Side-chain changes in a nanobody against a 3CxxC-type domain-containing protein

The target was the 3CxxC-type domain-containing protein from the Colletotrichum acutatum species complex: MAKRNSFNRSTGKKTSFTFPLLHAKVANAVNDHVIVVWVSIKTTQEPNNTHPTSVVGKFTCDNDACPNKTWTSGNVALQIQGYPGGGYNAVVYNQQCRVCKRLGIFSLNEDTYVDRIAYRLKKWAGVAMERPVYEKKGTPPHKKELCEGCKKGRCRAGFGDLNLY

The starting nanobody, numbered sequentially along its chain, was: QVQLQESGGGLVQPGGSLRLSCAASGFTFGDYPMSWVRQAPGEGREWVSTISSSGGTTYYADSVEGRFTIARDNVKNTLYLLMDSLKSDDTAVYYCARLRERGGFWRVLYWGQGTQVTVSS

Structure prediction before any mutation:
């Protein structure tokens, strides 16, 4: 049974995830300014823009005996790609449990996903915008060796406020 | 100055057809790509179709491809949407939009007023 509102769950075996069903929310968030179209990650087209950033999410270790059962990250790697014709996609990268080293079962914070992508698409389209204001959360430091995005060079962990957008 | 006026909406039974028109004035119509975008009650806007300024390239949302046809007449300054095999899920207000390509994306310069399409049995 899938939950689609605040957190979107996925299996723990994958190194990365896509959320094409969130496209309607992204399109609504860019609303009056930009026409945007979801493009499959399997496209043969070359992207004309890329932007690594981050989202918020919660991970669950699939080891029942794990003392670090769940963790929340404010630095989950997100790669946004733009394509000719108003296309985009976005890939969110998994993380490993710091104790068990197993890939996590990931629950996306949908609001941060939509907000980060809509901001980037509007910026690429030349829409005038104010810089977003955000509050830092007390989440653990980003561990590059546990981040699948860092392993692929798709992570901006450690950059300042622009790292979140 | 710039005006986009949609027409041709109405009530139709499932499986029926409609032709929407969007009359454009106040700008050089043939210089701009155009889109149809729809909005169902209580829903966000959903992109339907885009046509290049010349009419040589068309794009469709997966949900309408094969059933809808976008067309333009740059002499009459009119955009069209030919809708076939209509389903209840197609019920929405349909807007035309004047676009500009910027940064690989379609930036909306102006929205039309909308025309209601209702598909019910």
């Amino acid at each position: 049974m899938a939950k689609r509102n605040s957190f979107n769950r996925s299996t723990g075996k994958k190194t990365s995830f896509t959320f094409p069903l969130l496209h309607a929310k992204v399109a609504n968030a860019v609303n009056d300014h930009v026409i945007v179209v979801w493009v499959s990650i399997k496209t043969t087209q070359e992207p004309n823009n890329t932007h690594p950033t981050s989202v918020v999410g919660k991970f669950t270790c699939d080891n029942d005996a794990c003392p670090n059962k769940t963790w929340t990250s404010g630095n989950v790697a997100l790669q946004i790609q733009g394509y000719p014709g108003g296309g985009y996609n976005a890939v969110v990268y998994n993380q490993q449990c710091r104790v068990c080293k197993r890939l996590g079962i990931f629950s996306l914070n949908e609001d941060t996903y939509v907000d980060r992508i809509a901001y980037r698409l509007k910026k690429w389209a030349g829409v005038a915008m104010e810089r977003p204001v955000y509050e830092k959360k007390g989440t653990p430091p980003h561990k590059k060796e546990l981040c699948e995005g860092c392993k692929k060079g798709r992570c901006r962990a450690g950059f300042g406020d622009l790292n979140l957008y | 100055q710039v005006q986009l006026q949609e027409s041709g909406g109405g009530l139709v039974q499932p499986g029926g057809s409609l032709r929407l028109s969007c009359a454009a004035s106040g700008f050089t119509f043939g210089d701009y790509p155009m889109s149809w975008v729809r909005q169902a009650p209580g829903e966000g806007r959903e992109w339907v179709s885009t046509i290049s300024s010349s009419g040589g390239t068309t794009y469709y949302a997966d949900s309408v491809e094969g059933r809808f046809t976008i067309a333009r007449d740059n002499v009459k300054n009119t955009l069209y949407l030919l809708m076939d095999s209509l389903k209840s899920d197609d019920t929405a207000v349909y807007y035309c939009a004047r676009l500009r390509e910027r940064g690989g994306f379609w930036r909306v310069l102006y929205w039309g007023q909308g025309t209601q399409v209702t598909v019910s049995s």

All structures and effects on binding were computed rather than measured.

1. The first mutation was W106→F in the binder's CDR3, where tryptophan lay against target I35 and G85 and shared a backbone hydrogen bond with I35. The binder bearing W106→F was predicted to engage the target more tightly than the start, and it became the baseline. Phenylalanine kept those contacts, and neighbouring binder F105 gained one with target A125. The smaller ring may have let the loop settle more comfortably.

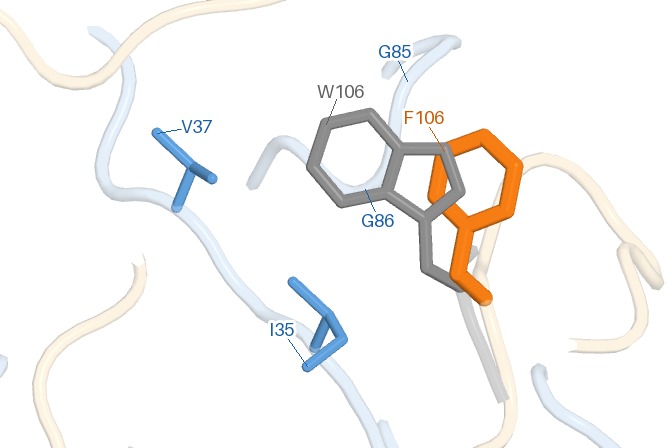
W106→F beside target I35, V37, G85 and G86, with the old side chain gray, the new one orange and target residues blue. The close-ups each come from a single predicted structure, whose polar contacts are dashed; a bond that most other predictions lack is treated as absent in the text.

2. F105→L replaced a CDR3 ring nestled among target V34, V36, G82, G86, G87, L121, W124 and A125. With leucine in place, modelled binding was about the same, and the baseline kept phenylalanine. Leucine still reached V34, G86, L121, W124 and A125, though binder G104 lost its backbone hydrogen bond to target G85. A smaller hydrophobic group apparently filled enough of this pocket.

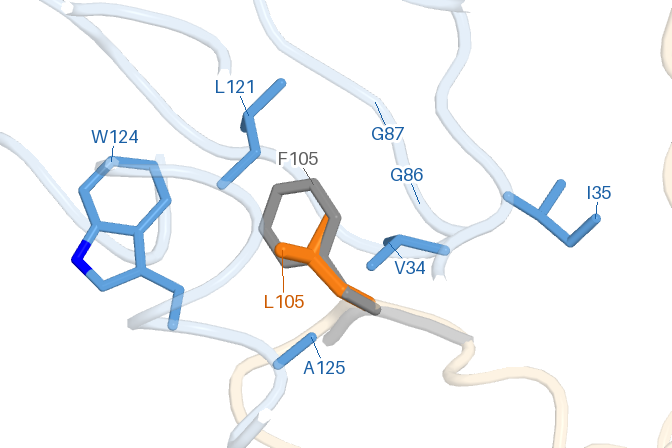
F105→L among target V34, G86, L121, W124 and A125.

3. R102→W changed a CDR3 arginine that rested on target A125. With this mutation, predicted affinity fell below that of the baseline, so arginine stayed. Tryptophan touched both A125 and G126 of the target, so the contacts did not explain the decline. Arginine's charge or flexibility may have mattered.

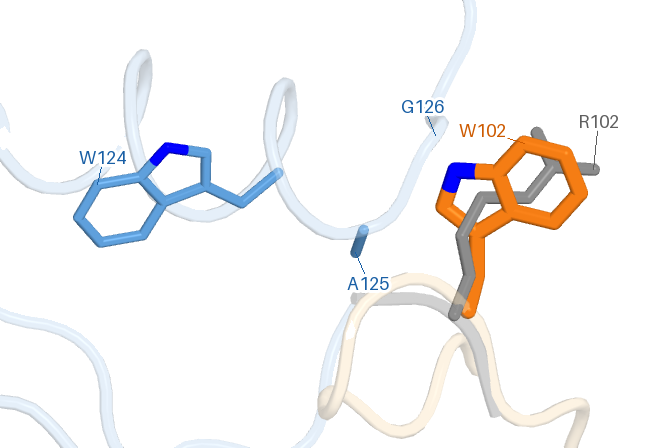
R102→W near target W124, A125 and G126.

4. V108→K altered a CDR3 valine that sat against target H33 and I35, its backbone hydrogen-bonded to that of H33. The variant's engagement with the target likely faded, according to the prediction, and it was set aside. Lysine kept the backbone bond and added hydrogen bonds to target N31, but stopped packing against H33. Binder R45 lost its salt bridge to target D32, binder W111 its hydrogen bond to D32, and binder F106 its packing against target I35. Accommodating a long, charged side chain probably cost more than the new bonds repaid.

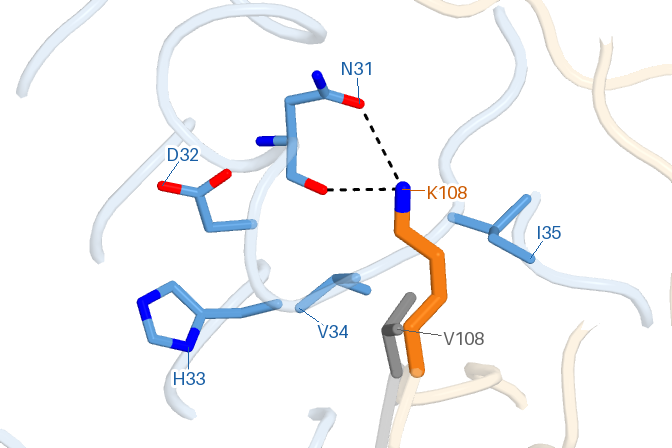
V108→K alongside target N31, D32, H33, V34 and I35.

5. T50→S removed a methyl group from a CDR2 threonine that only grazed target I35. The variant showed reduced binding in the model and was not kept. Serine made no consistent contact with the target. The methyl may have helped cover I35 or supported nearby binder side chains, though so faint a contact was thin evidence.

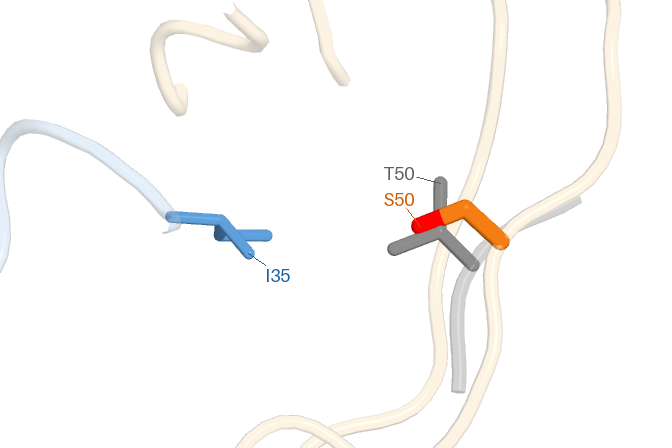
T50→S near target I35.

6. L99→V + G104→S changed two CDR3 residues: a leucine that brushed target I35, and a glycine bonded through its backbone to target G85 and G86. The binder bearing both was predicted to engage the target far less tightly than the baseline, and neither was retained. Valine still brushed I35, while serine kept the backbone bonds and added hydrogen bonds to target N48 and the Y83 backbone. Binder V37 gained contact with target I35, and binder F105 lost target A125. Replacing glycine may have strained the loop, but this step could not separate the two mutations.

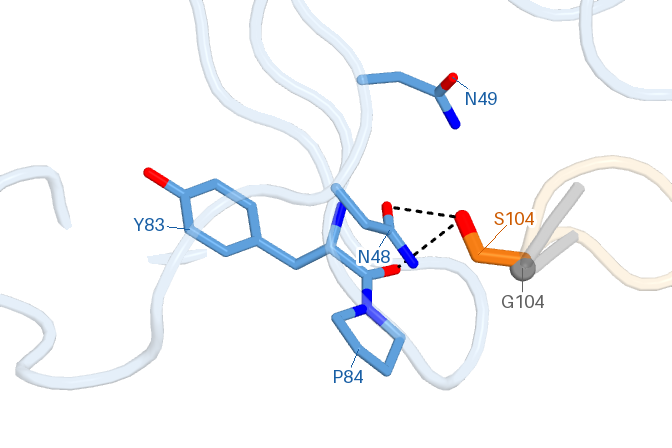
G104→S beside target N48, N49, Y83 and P84.

7. R102→Y returned to the arginine lying against target A125. With tyrosine in place, the binder was expected to bind worse, and the baseline stood. Like tryptophan, tyrosine contacted target A125 and G126. Together, the two steps suggested that a rigid aromatic ring suited this helix end less well than a flexible, charged chain.

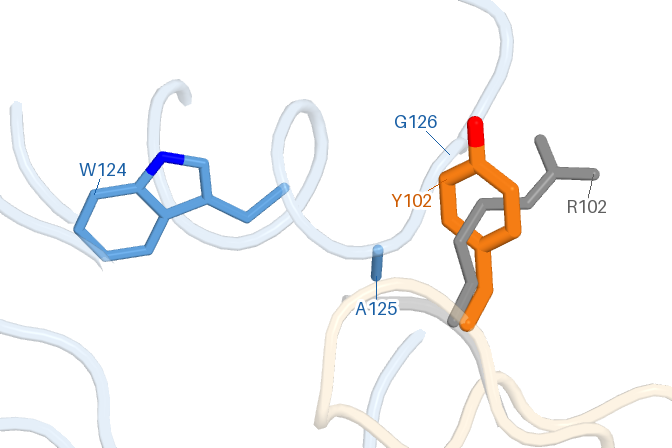
R102→Y near target W124, A125 and G126.

8. S35→V + L99→Y changed a CDR1 serine and a CDR3 leucine, each in marginal contact with target I35. With this pair, computed affinity fell steeply, and both mutations were dropped. The variant could not be placed reliably on the target, so its contacts were unknown. Added bulk might have crowded I35 or disturbed the seating of CDR3, and either mutation could have been responsible.

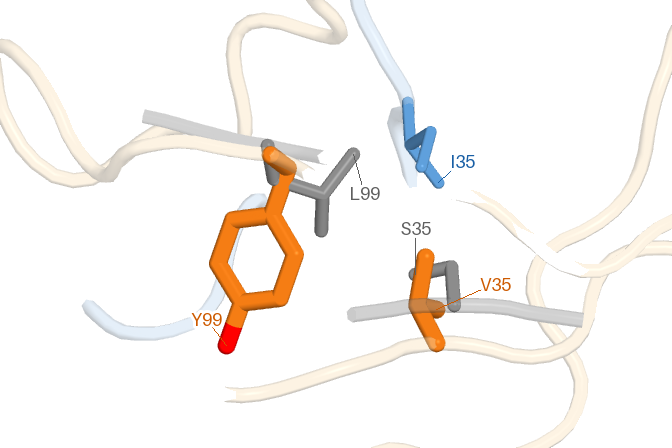
S35→V + L99→Y shown with target I35.

9. G104→T replaced, on its own, the glycine whose backbone paired with target G85 and G86. The variant's predicted engagement weakened, so glycine remained. Threonine preserved the backbone bonds and added packing against target N48, Y83 and P84. As with serine in step 6, extra contacts accompanied a poorer result, suggesting that the loop needed a shape most easily adopted by glycine.

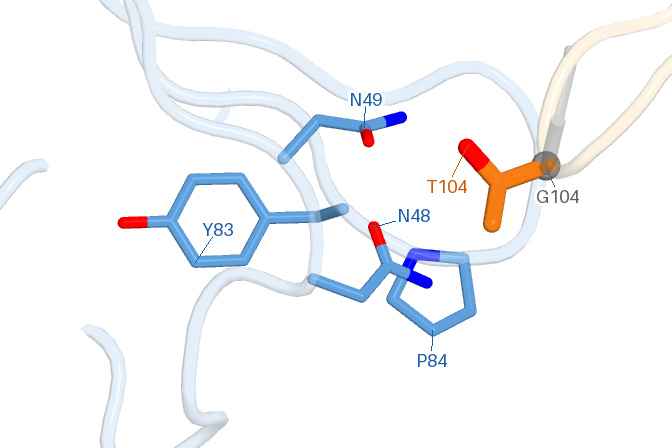
G104→T beside target N48, N49, Y83 and P84.

10. V108→I added one carbon to the valine lying on target H33 and I35. The variant showed essentially unchanged binding in the model, and the baseline kept valine. Isoleucine held the same contacts, including the backbone bond to H33. Binder L99 gained packing against target I35, while binder W111 lost its hydrogen bond to target D32. Set beside lysine, this suggested a preference for branched hydrophobic residues, with some latitude in size.

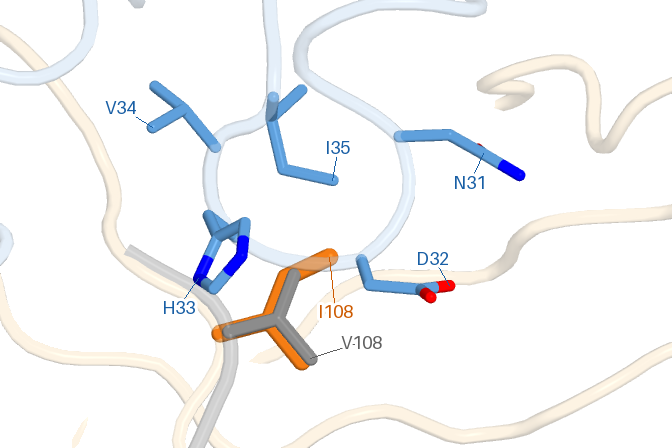
V108→I alongside target N31, D32, H33, V34 and I35.

11. R102→N + F105→H replaced the arginine on target A125 and the phenylalanine in the pocket around target V36, L121 and W124. The binder bearing both was predicted to hold the target far less tightly, and it was discarded. No dependable model of the complex emerged. Burying a polar histidine among hydrophobic residues was a plausible cause, but the loss of arginine could also have contributed.

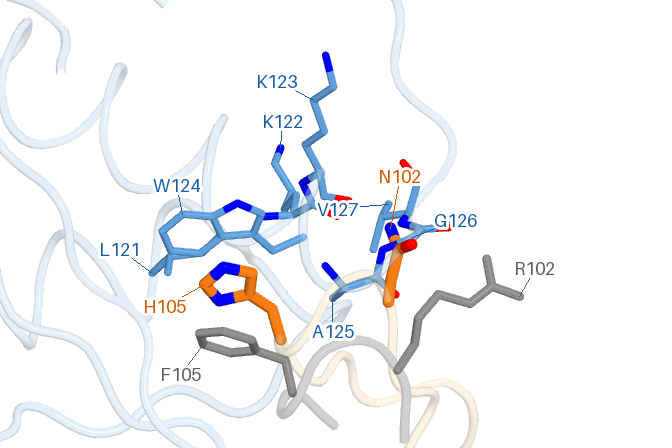
R102→N + F105→H, laid onto the earlier design's pose, near target L121, W124, A125 and G126.

12. Y59→L exchanged a CDR2 tyrosine that leaned on target G85. With leucine in place, the modelled binder bound worse than the baseline, so tyrosine was kept. Leucine scarcely reached G85. Glycine leaves its backbone exposed, and a flat ring probably covered that surface better than a shorter, branched chain.

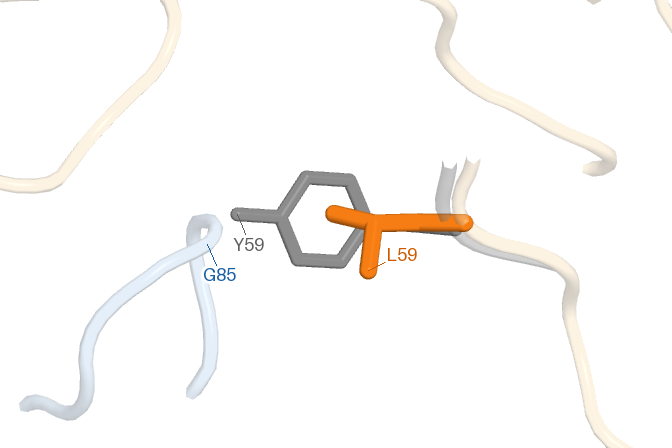
Y59→L next to target G85.

13. F105→Y added a hydroxyl to the ring enclosed by target V34, V36, L121, W124, A125 and nearby glycines. With this mutation, predicted affinity fell, and phenylalanine stayed. Tyrosine hydrogen-bonded to target N48 and N49 and still touched W124 and A125, but lost the rest of the pocket. Binder R102 also lost target A125, although binder L99 and V108 gained contacts with target I35 and V34, respectively. The hydroxyl seemingly drew the ring toward polar partners, whereas leucine had remained in the hydrophobic site.

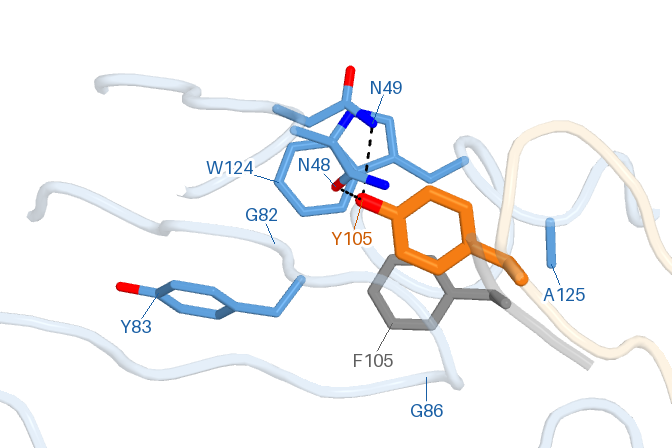
F105→Y among target N48, N49, G82, G86, W124 and A125.

14. G103→Q gave a side chain to a CDR3 glycine that only skimmed target N48, N49 and W124. The variant's engagement was predicted to intensify, and it became the new baseline, carrying W106→F as well. The glutamine's backbone formed a hydrogen bond to target N49. Binder Y59 gained contact with target P84, while binder F105 lost target V34. Because the new bond came from the main chain, the benefit may have reflected a shift in loop shape.

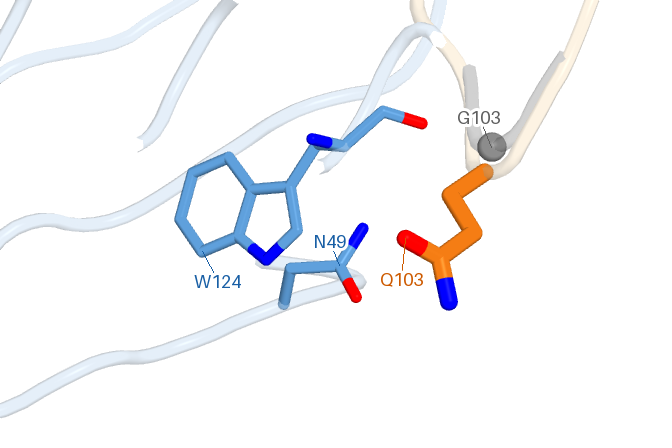
G103→Q near target N49 and W124.

15. L99→T + R107→A replaced the leucine at the edge of target I35 and a CDR3 arginine that hydrogen-bonded to the target G126 backbone and lay against V127. The variant showed improved predicted binding over the baseline, and both mutations were kept. Threonine touched I35 as lightly as leucine had, and alanine made only glancing contact with target H33, V34, A125 and V127. These contacts did not explain the gain, and neither mutation was tested alone.

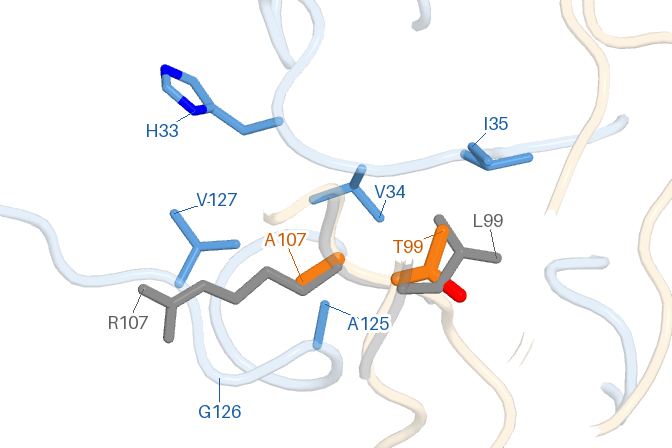
L99→T + R107→A with target H33, V34, I35, A125, G126 and V127.

The best design overall carried L99→T + G103→Q + W106→F + R107→A and was predicted to bind far better than the start, with a confidently modelled interface. Its sequence was: QVQLQESGGGLVQPGGSLRLSCAASGFTFGDYPMSWVRQAPGEGREWVSTISSSGGTTYYADSVEGRFTIARDNVKNTLYLLMDSLKSDDTAVYYCARTRERQGFFAVLYWGQGTQVTVSS

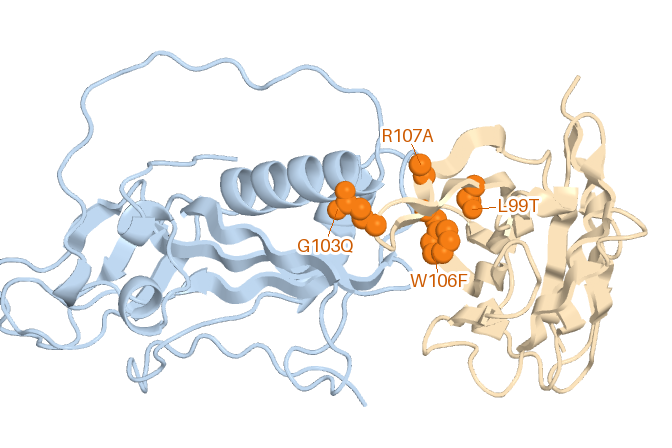
The whole final complex, with the target pale blue, the binder pale orange and side chains that differ from the start as orange spheres.

Against this target, the predictions favored a CDR3 that combined backbone hydrogen bonds with hydrophobic packing. Binder G104 paired with target G85 and G86, binder F106 with I35, and binder V108 with H33. Position 104 did best as glycine, 106 as phenylalanine rather than tryptophan, and 108 as valine or isoleucine. Position 105 called for a nonpolar side chain, phenylalanine or leucine, in the pocket by target L121, W124 and A125.

Around that core, the predictions favored arginine at binder position 102, glutamine at 103, tyrosine at 59 and threonine at 50, along with T99 and A107 as a pair. The binder's framework contributed W47 against target I35 and V37, and W111 against target D32, though neither was varied. The changes to avoid were a polar ring at 105, lysine at 108, aromatics at 102, a side chain at 104, and enlarging binder positions 35 and 99 together. Extra contacts alone were a poor guide, since several variants gained them while losing predicted affinity.